Designing a minibinder against a bacterial GH26 domain-containing protein

The target is a bacterial GH26 domain-containing protein.

Target sequence: MLWDIDRNQEIGTIPHPDGWKALSERLDPAEFQAIIDELNSKIDGSKIQTSSWMPGADWTGTAYQAIYEKAARFDTQLAAKLFGLMVWYTFMQRDEYWAFGRFEKDGVPIEGLTYFRVDP

Starting binder: MSWNEIVNEFFRRAREEKPDDAEELIDETIDKNFSRRDRDSRRTKRLRQVMYLMLEQGLAFSAFD

Predicted starting complex, target first:
Amino acid sequence: MLWDIDRNQEIGTIPHPDGWKALSERLDPAEFQAIIDELNSKIDGSKIQTSSWMPGADWTGTAYQAIYEKAARFDTQLAAKLFGLMVWYTFMQRDEYWAFGRFEKDGVPIEGLTYFRVDP
Amino acid sequence: MSWNEIVNEFFRRAREEKPDDAEELIDETIDKNFSRRDRDSRRTKRLRQVMYLMLEQGLAFSAFD
């Protein structure tokens, strides 16, 4: 689950409803599930994840390619946003508690959120 | 000040000051931002966990690697 540390409550909502609609309508259920499975394989056993760093530089041959081609229709900026929504959704569905926020590397904002495992 | 802003301050200081004992920097960060009454709260304990995870992962967000 996603956890709001300051409010001490679970996050039960998905931001950017138009983007989420694009993901749910344009991806086949099998494609959608393959993305979730691949994300979960990266999250399993970890305690920190940064969404923009999870797919690496090249999406070719990964489940994430469908986000770029089908959900975002080859729009690179939209693809990055939609990928971030898939990550957000994936963390919402996990049993562990995950805090989230925005951070910088070398004074430069990291694109996307960073997620930290915390105790219940 | 939000928990995100507090942890960003910790991360900036850890990178710039390169403290010999980074756990002392966690304690200083908590002391600066929270009252003694709030230091055992769940919010504060979770903030400590986040800062400790950054240390354990070798500051995976380090500017240099």
């Amino acid at each position: 689950m996603l956890w709001d540390i300051d409010r001490n409550q679970e996050i039960g909502t998905i931001p950017h409803p138009d983007g989420w609609k694009a993901l749910s309508e344009r991806l086949d259920p099998a494609e959608f599930q393959a993305i979730i499975d691949e994300l979960n394989s990266k999250i399993d056993g970890s305690k920190i994840q940064t969404s923009s760093w999870m797919p690496g530089a090249d999406w070719t041959g990964t489940a994430y390619q469908a986000i770029y081609e089908k959900a975002a229709r080859f729009d690179t900026q939209l693809a990055a946003k939609l990928f971030g929504l898939m990550v957000w959704y994936t963390f919402m569905q996990r049993d562990e508690y995950w805090a989230f926020g925005r951070f910088e590397k070398d004074g430069v904002p990291i694109e996307g959120l960073t997620y930290f495992r915390v105790d219940p | 000040m939000s928990w995100n802003e507090i942890v960003n301050e910790f991360f900036r200081r850890a990178r710039e000051e390169k403290p010999d004992d980074a756990e002392e920097l966690i304690d200083e960060t908590i002391d600066k931002n929270f009252s003694r009454r709030d230091r055992d709260s769940r919010r504060t304990k979770r903030l400590r966990q986040v800062m400790y995870l950054m240390l354990e992962q070798g500051l995976a967000f380090s500017a240099f690697d």

All structures and binding effects described here are computed, and none has been measured.

The first mutant, W3E with F61W, scores far below the starting design, our initial reference. Binder Trp3 lies against target Ile5, Asp6, Ala99, Phe100 and Phe103, while binder Phe61 meets target Ile48, Trp53 and Thr114. The mutant cannot be placed reliably. Glutamate probably suits the largely nonpolar patch poorly, though either mutation could be responsible.

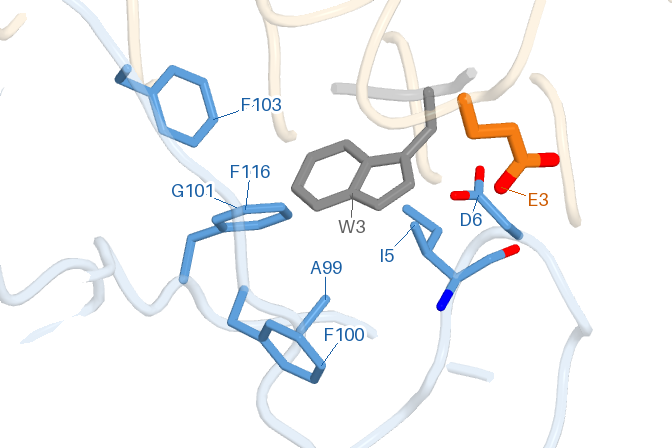
W3E, with the old side chain gray, the new one orange and target residues, including Ile5 and Phe103, blue. These views use one predicted model apiece and draw its polar contacts as dashes; the description keeps to bonds found in a majority of the models.

Combining N4F, N8R and Q49F greatly reduces predicted binding. Binder Asn4 and Asn8 hydrogen-bond to the backbone of target Arg102, and binder Gln49 to target Asp119. Replacing all three leaves no trustworthy complex to inspect.

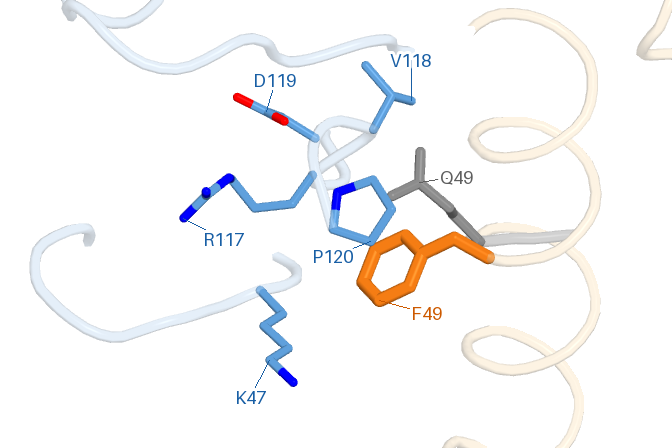
Q49F beside target Val118 and Asp119.

With M54F, A60V and D65E, predicted affinity is lower. Binder Phe54 keeps methionine's contact with target Phe116 and adds Ile48, but binder Leu53 loses Phe116, perhaps through crowding. The other new side chains make no lasting contact.

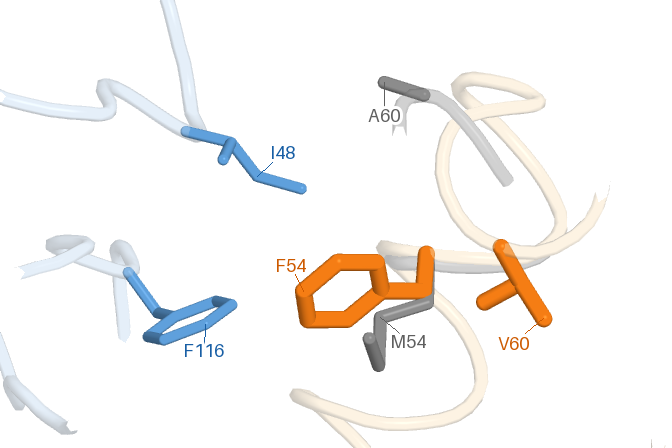
M54F and A60V with target Ile48 and Phe116.

The R43W, L53K mutant is much less likely to bind, by the model. It gives up binder Arg43's salt bridge to target Asp6 and puts a charge where binder Leu53 meets target Lys47 and Phe116. No dependable binding mode emerges.

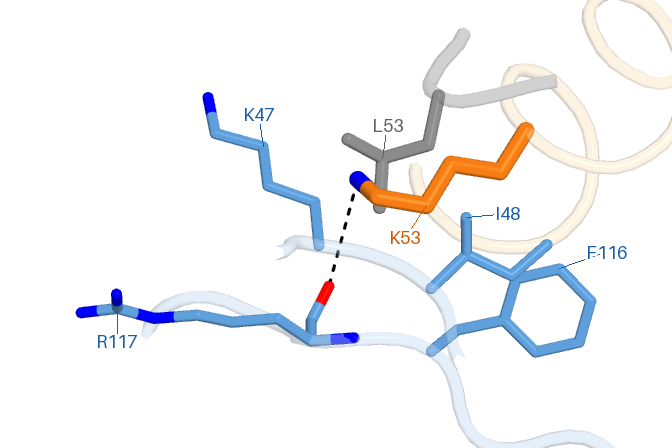
L53K near target Lys47 and Phe116.

S2T, R46F and L59F together improve predicted binding. Binder Arg46 hydrogen-bonds to target Asn8 and Asp119; phenylalanine forgoes those bonds but spreads from target Trp3, Ile5 and Val118 onto Tyr97, Asp119 and Pro120. A ring plausibly suits this mostly nonpolar surface. Binder Thr2 only grazes the target and Phe59 has no stable contact, but neither can be excluded as a contributor. This mutant becomes the reference.

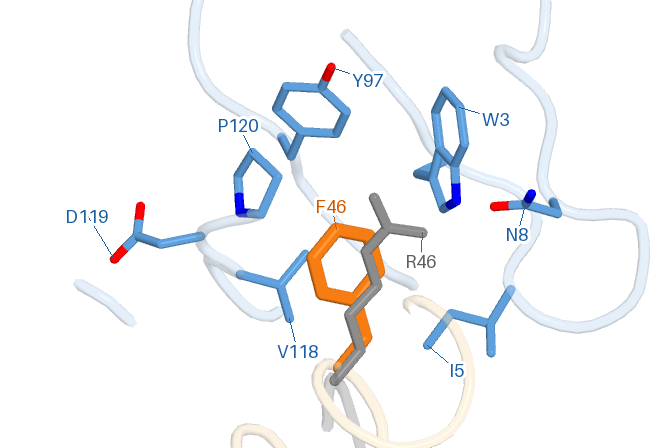
R46F among target Trp3, Tyr97, Val118 and Pro120.

The next set, W3G, R43P and A63L, is predicted to be beneficial. Binder Gly3 sheds tryptophan's broad packing but keeps its backbone hydrogen bond to target Asp6, which gains bonds from binder Thr2 and Asn4. Removing bulk may let the first helix sit closer. Binder Pro43 trades the salt bridge for contact with target Trp3 and Asn8, and binder Leu63 newly reaches target Trp53. All three mutations enter the reference.

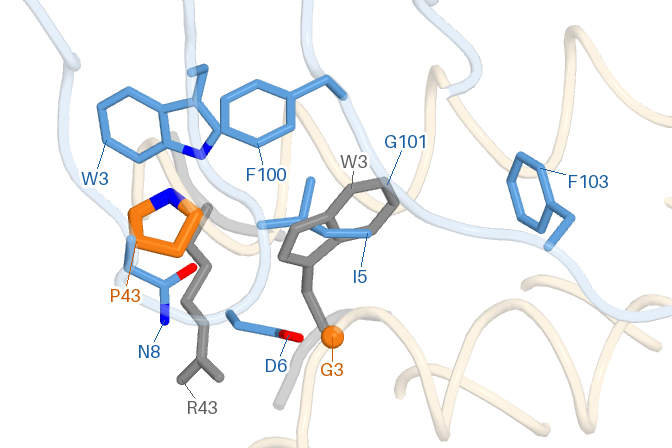
W3G and R43P with target Trp3, Ile5, Asp6 and Asn8.

A mutant carrying K45R, L53P and D65Q scores below this new reference. Proline loses binder Leu53's contacts with target Lys47, Ile48 and Phe116, and may distort the helix. Binder residue 65 also loses its backbone hydrogen bond to target Lys105.

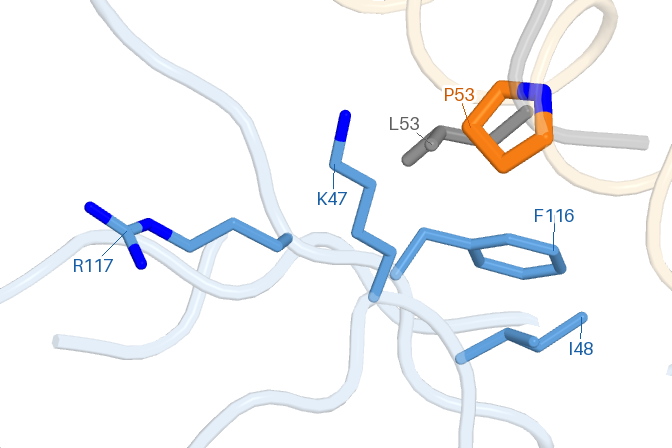
L53P beside target Lys47, Ile48 and Phe116.

Predicted binding is essentially unchanged by V7W, F46I and L63I. Binder Trp7 extends from target Phe103 onto Phe100, Gly101 and Phe116, while binder Ile46 loses target Tyr97 and Asp119 but picks up Ile5. Some hydrogen bonding to target Asp6 disappears. Gains and losses may cancel, and the reference stays.

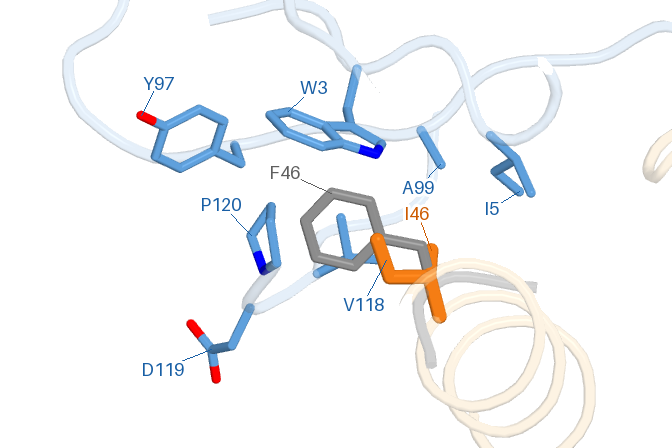
F46I among target Trp3, Ile5, Tyr97 and Val118.

V50A, L53K and L63Y are predicted to be strongly deleterious together. Binder Lys53 leaves target Ile48 and Phe116 and lies against Lys47 and Arg117, both positively charged. Binder Ala50 still touches target Phe116, but binder Tyr63 loses target Trp53. Both mutants containing L53K fare badly, suggesting charge repulsion and lost packing, although neither isolates it.

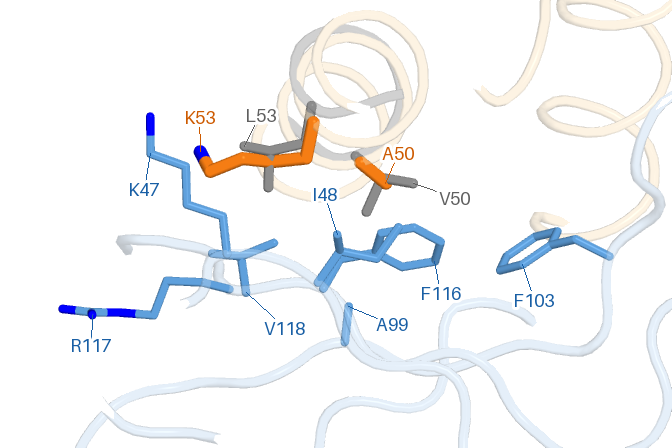
L53K and V50A with target Lys47, Phe116 and Arg117.

The combination F11M, F46H and V50I scores about level with the reference and is not kept. The binder shifts, and its His46 retains target Trp3 and Val118, loses Tyr97 and Pro120, and hydrogen-bonds to the Asp119 backbone. Binder Ile50 meets target Phe116 as valine does. New polar contacts may offset the lost packing.

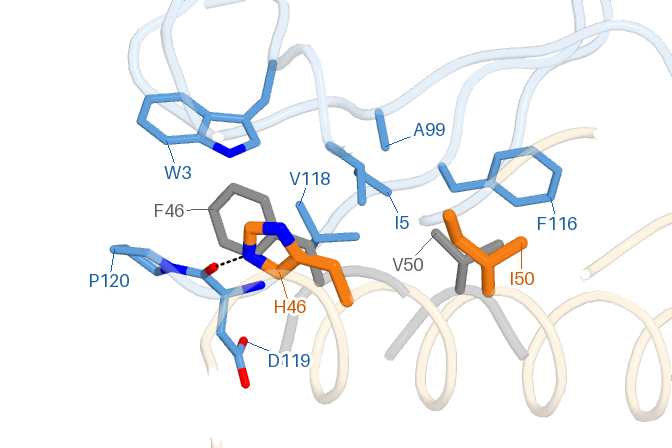
F46H and V50I near target Trp3, Phe116 and Asp119.

Predicted affinity is far lower with G3I, N8T and F46T. In the reference, these positions engage target Asp6, the Arg102 to Glu104 loop and the patch around Tyr97, respectively. The mutant's placement is too uncertain for contacts to explain the drop.

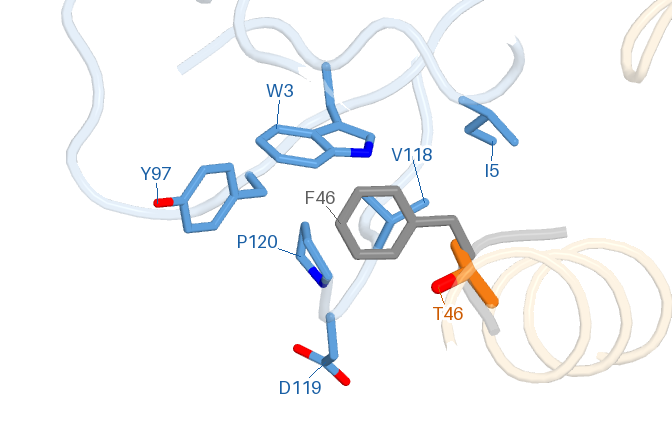
F46T with target Trp3, Tyr97 and Val118.

N8K, V50Y and D65W are jointly predicted to be neutral. In a shifted complex, binder Tyr50 reaches beyond target Phe116 to Ile5, Ala99, Phe100 and Phe103, and hydrogen-bonds to the target backbone. Meanwhile, binder Lys8 lets go of the target and binder Asn4 loses its bond to target Arg102, possibly cancelling the gain. The reference is retained.

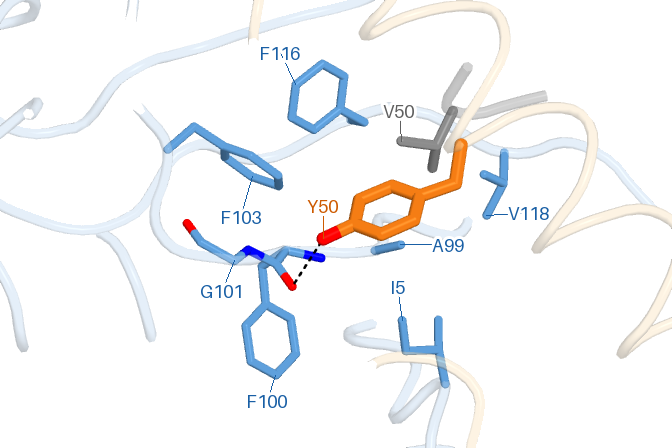
V50Y among target Phe100, Gly101, Phe103 and Phe116.

By the model, N8A, K45Y and Q49N make the design much less likely to bind. Binder Ala8 loses the target's Arg102 to Glu104 loop, and binder Asn4 also releases Arg102. Binder Asn49, shorter than glutamine, bonds to the backbone of target Val118 instead of Asp119. Target Pro120 now meets binder Tyr45 rather than Phe46. Disturbing both loops at once may be the cost.

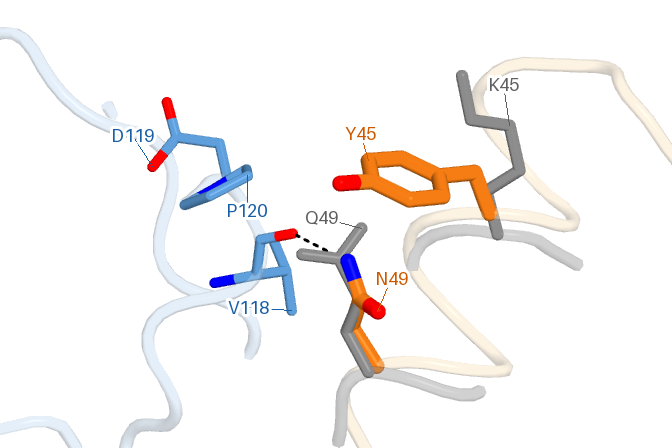
Q49N and K45Y beside target Val118, Asp119 and Pro120.

Introducing N4R, F46I and L47I reduces predicted binding. Binder Arg4 forms a salt bridge with target Asp6 but lacks asparagine's bond to the Arg102 backbone. Binder Ile46 again misses target Tyr97, and binder Ile47 only brushes target Ile5, where leucine sits snugly. The charge pair apparently cannot repay these losses.

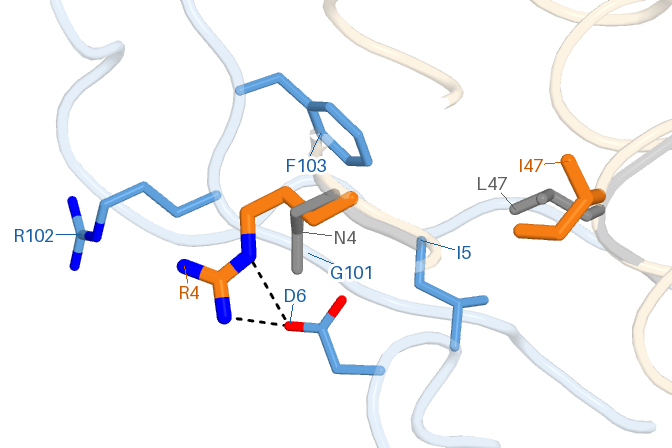
N4R and L47I with target Ile5, Asp6 and Arg102.

The pair P43T and L63I scores below the reference. Binder Thr43 hydrogen-bonds to target Asn8 but loses Trp3, and binder Ile63 loses target Trp53. Reduced packing on these tryptophans is a plausible cause, though Ile63 keeps its contact in an earlier, neutral mutant, so context matters.

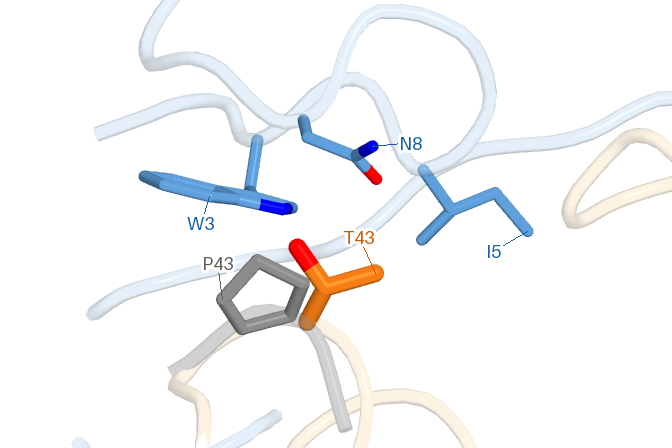
P43T near target Trp3, Ile5 and Asn8.

With G3N, N4L and N8Y, predicted affinity is about the same, and the reference stands. Binder Asn3 adds hydrogen bonds to target Ile5 and Asn8. Binder Leu4 loses its side-chain hydrogen bonds but touches target Phe103, while binder Tyr8 preserves contact with target Phe103 and Glu104. Glycine is thus not the only workable residue at binder position 3.

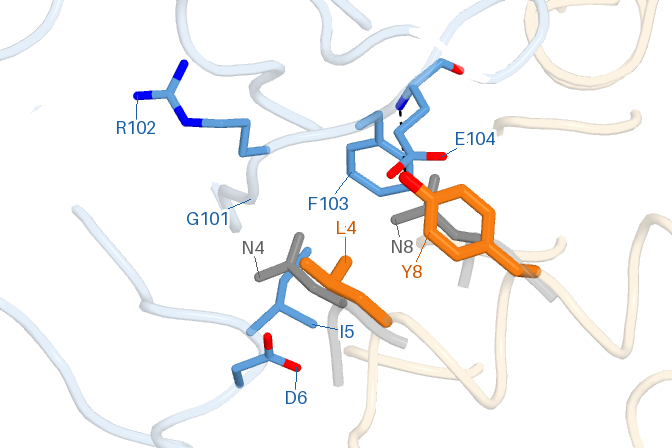
N4L and N8Y with target Asp6, Phe103 and Glu104.

G3Y, N4Y and Q57I sharply reduce predicted binding. Binder Tyr3 touches target Ile5, but binder Thr2 and Tyr4 no longer bond to target Asp6, and binder Asn8 loses its bond to target Glu104. Binder Ile57 keeps glutamine's contact with target Ile48. Adjacent bulky rings may unseat the first helix.

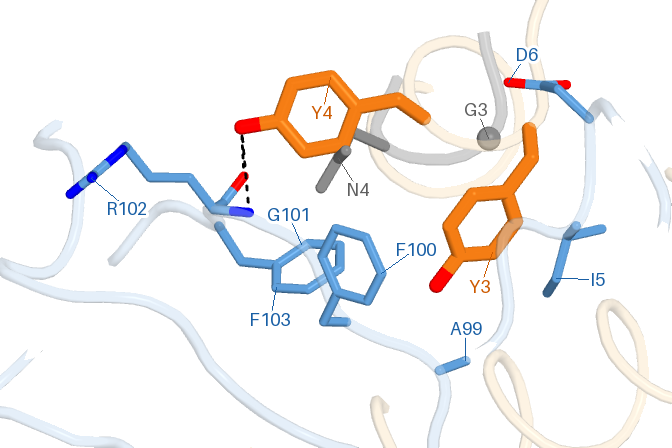
N4Y and G3Y near target Ile5, Asp6 and Arg102.

For N4S with N8Q, predicted affinity is higher. Binder Ser4 packs less than asparagine but keeps the hydrogen bonds to target Asp6 and Arg102. Binder Gln8 releases target Arg102 while holding Phe103 and Glu104. Binder Gly3 gains a backbone-to-backbone bond with target Ile5, suggesting a closer fit. Both mutations are kept.

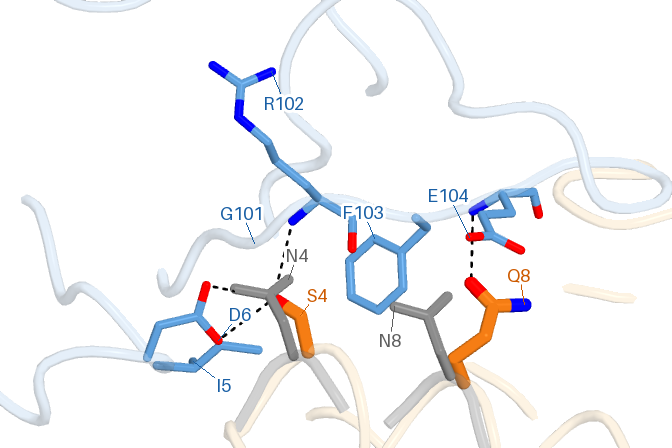
N4S and N8Q with target Asp6, Arg102, Phe103 and Glu104.

This last mutant is the best design overall, carrying S2T, W3G, N4S, N8Q, R43P, R46F, L59F and A63L. It scores far above the start, and its interface is predicted with confidence.

Final binder: MTGSEIVQEFFRRAREEKPDDAEELIDETIDKNFSRRDRDSRPTKFLRQVMYLMLEQGFAFSLFD

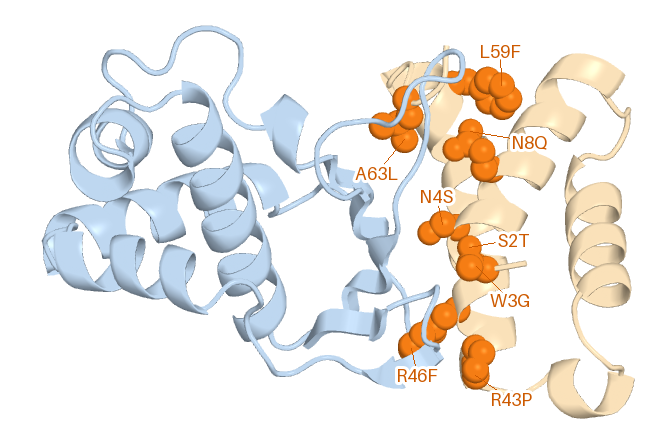
The final complex, with the target pale blue, the binder pale orange and side chains that differ from the start as orange spheres.

Against this target, the predictions favor small residues at the start of the binder's first helix: Thr2, Gly3 and Ser4 together hydrogen-bond to target Ile5, Asp6 and Arg102. Binder position 8 does well with a side chain, such as glutamine, that rests on target Phe103 and bonds to the Glu104 backbone.

Along the third helix, they favor mostly nonpolar packing: binder Pro43 on target Trp3, Phe46 on the target's Trp3, Tyr97 and Val118, Leu47 on target Ile5, and Val50, Leu53 and Met54 around target Phe116. Binder Gln49 supplies a hydrogen bond to the backbone of target Asp119, and beyond the helix binder Leu63 covers target Ile48 and Trp53.

The predictions disfavor lysine or proline at binder position 53, paired tyrosines at 3 and 4, and shortening 8 and 49 together. Because every mutant combines mutations, these preferences for individual positions remain inferences.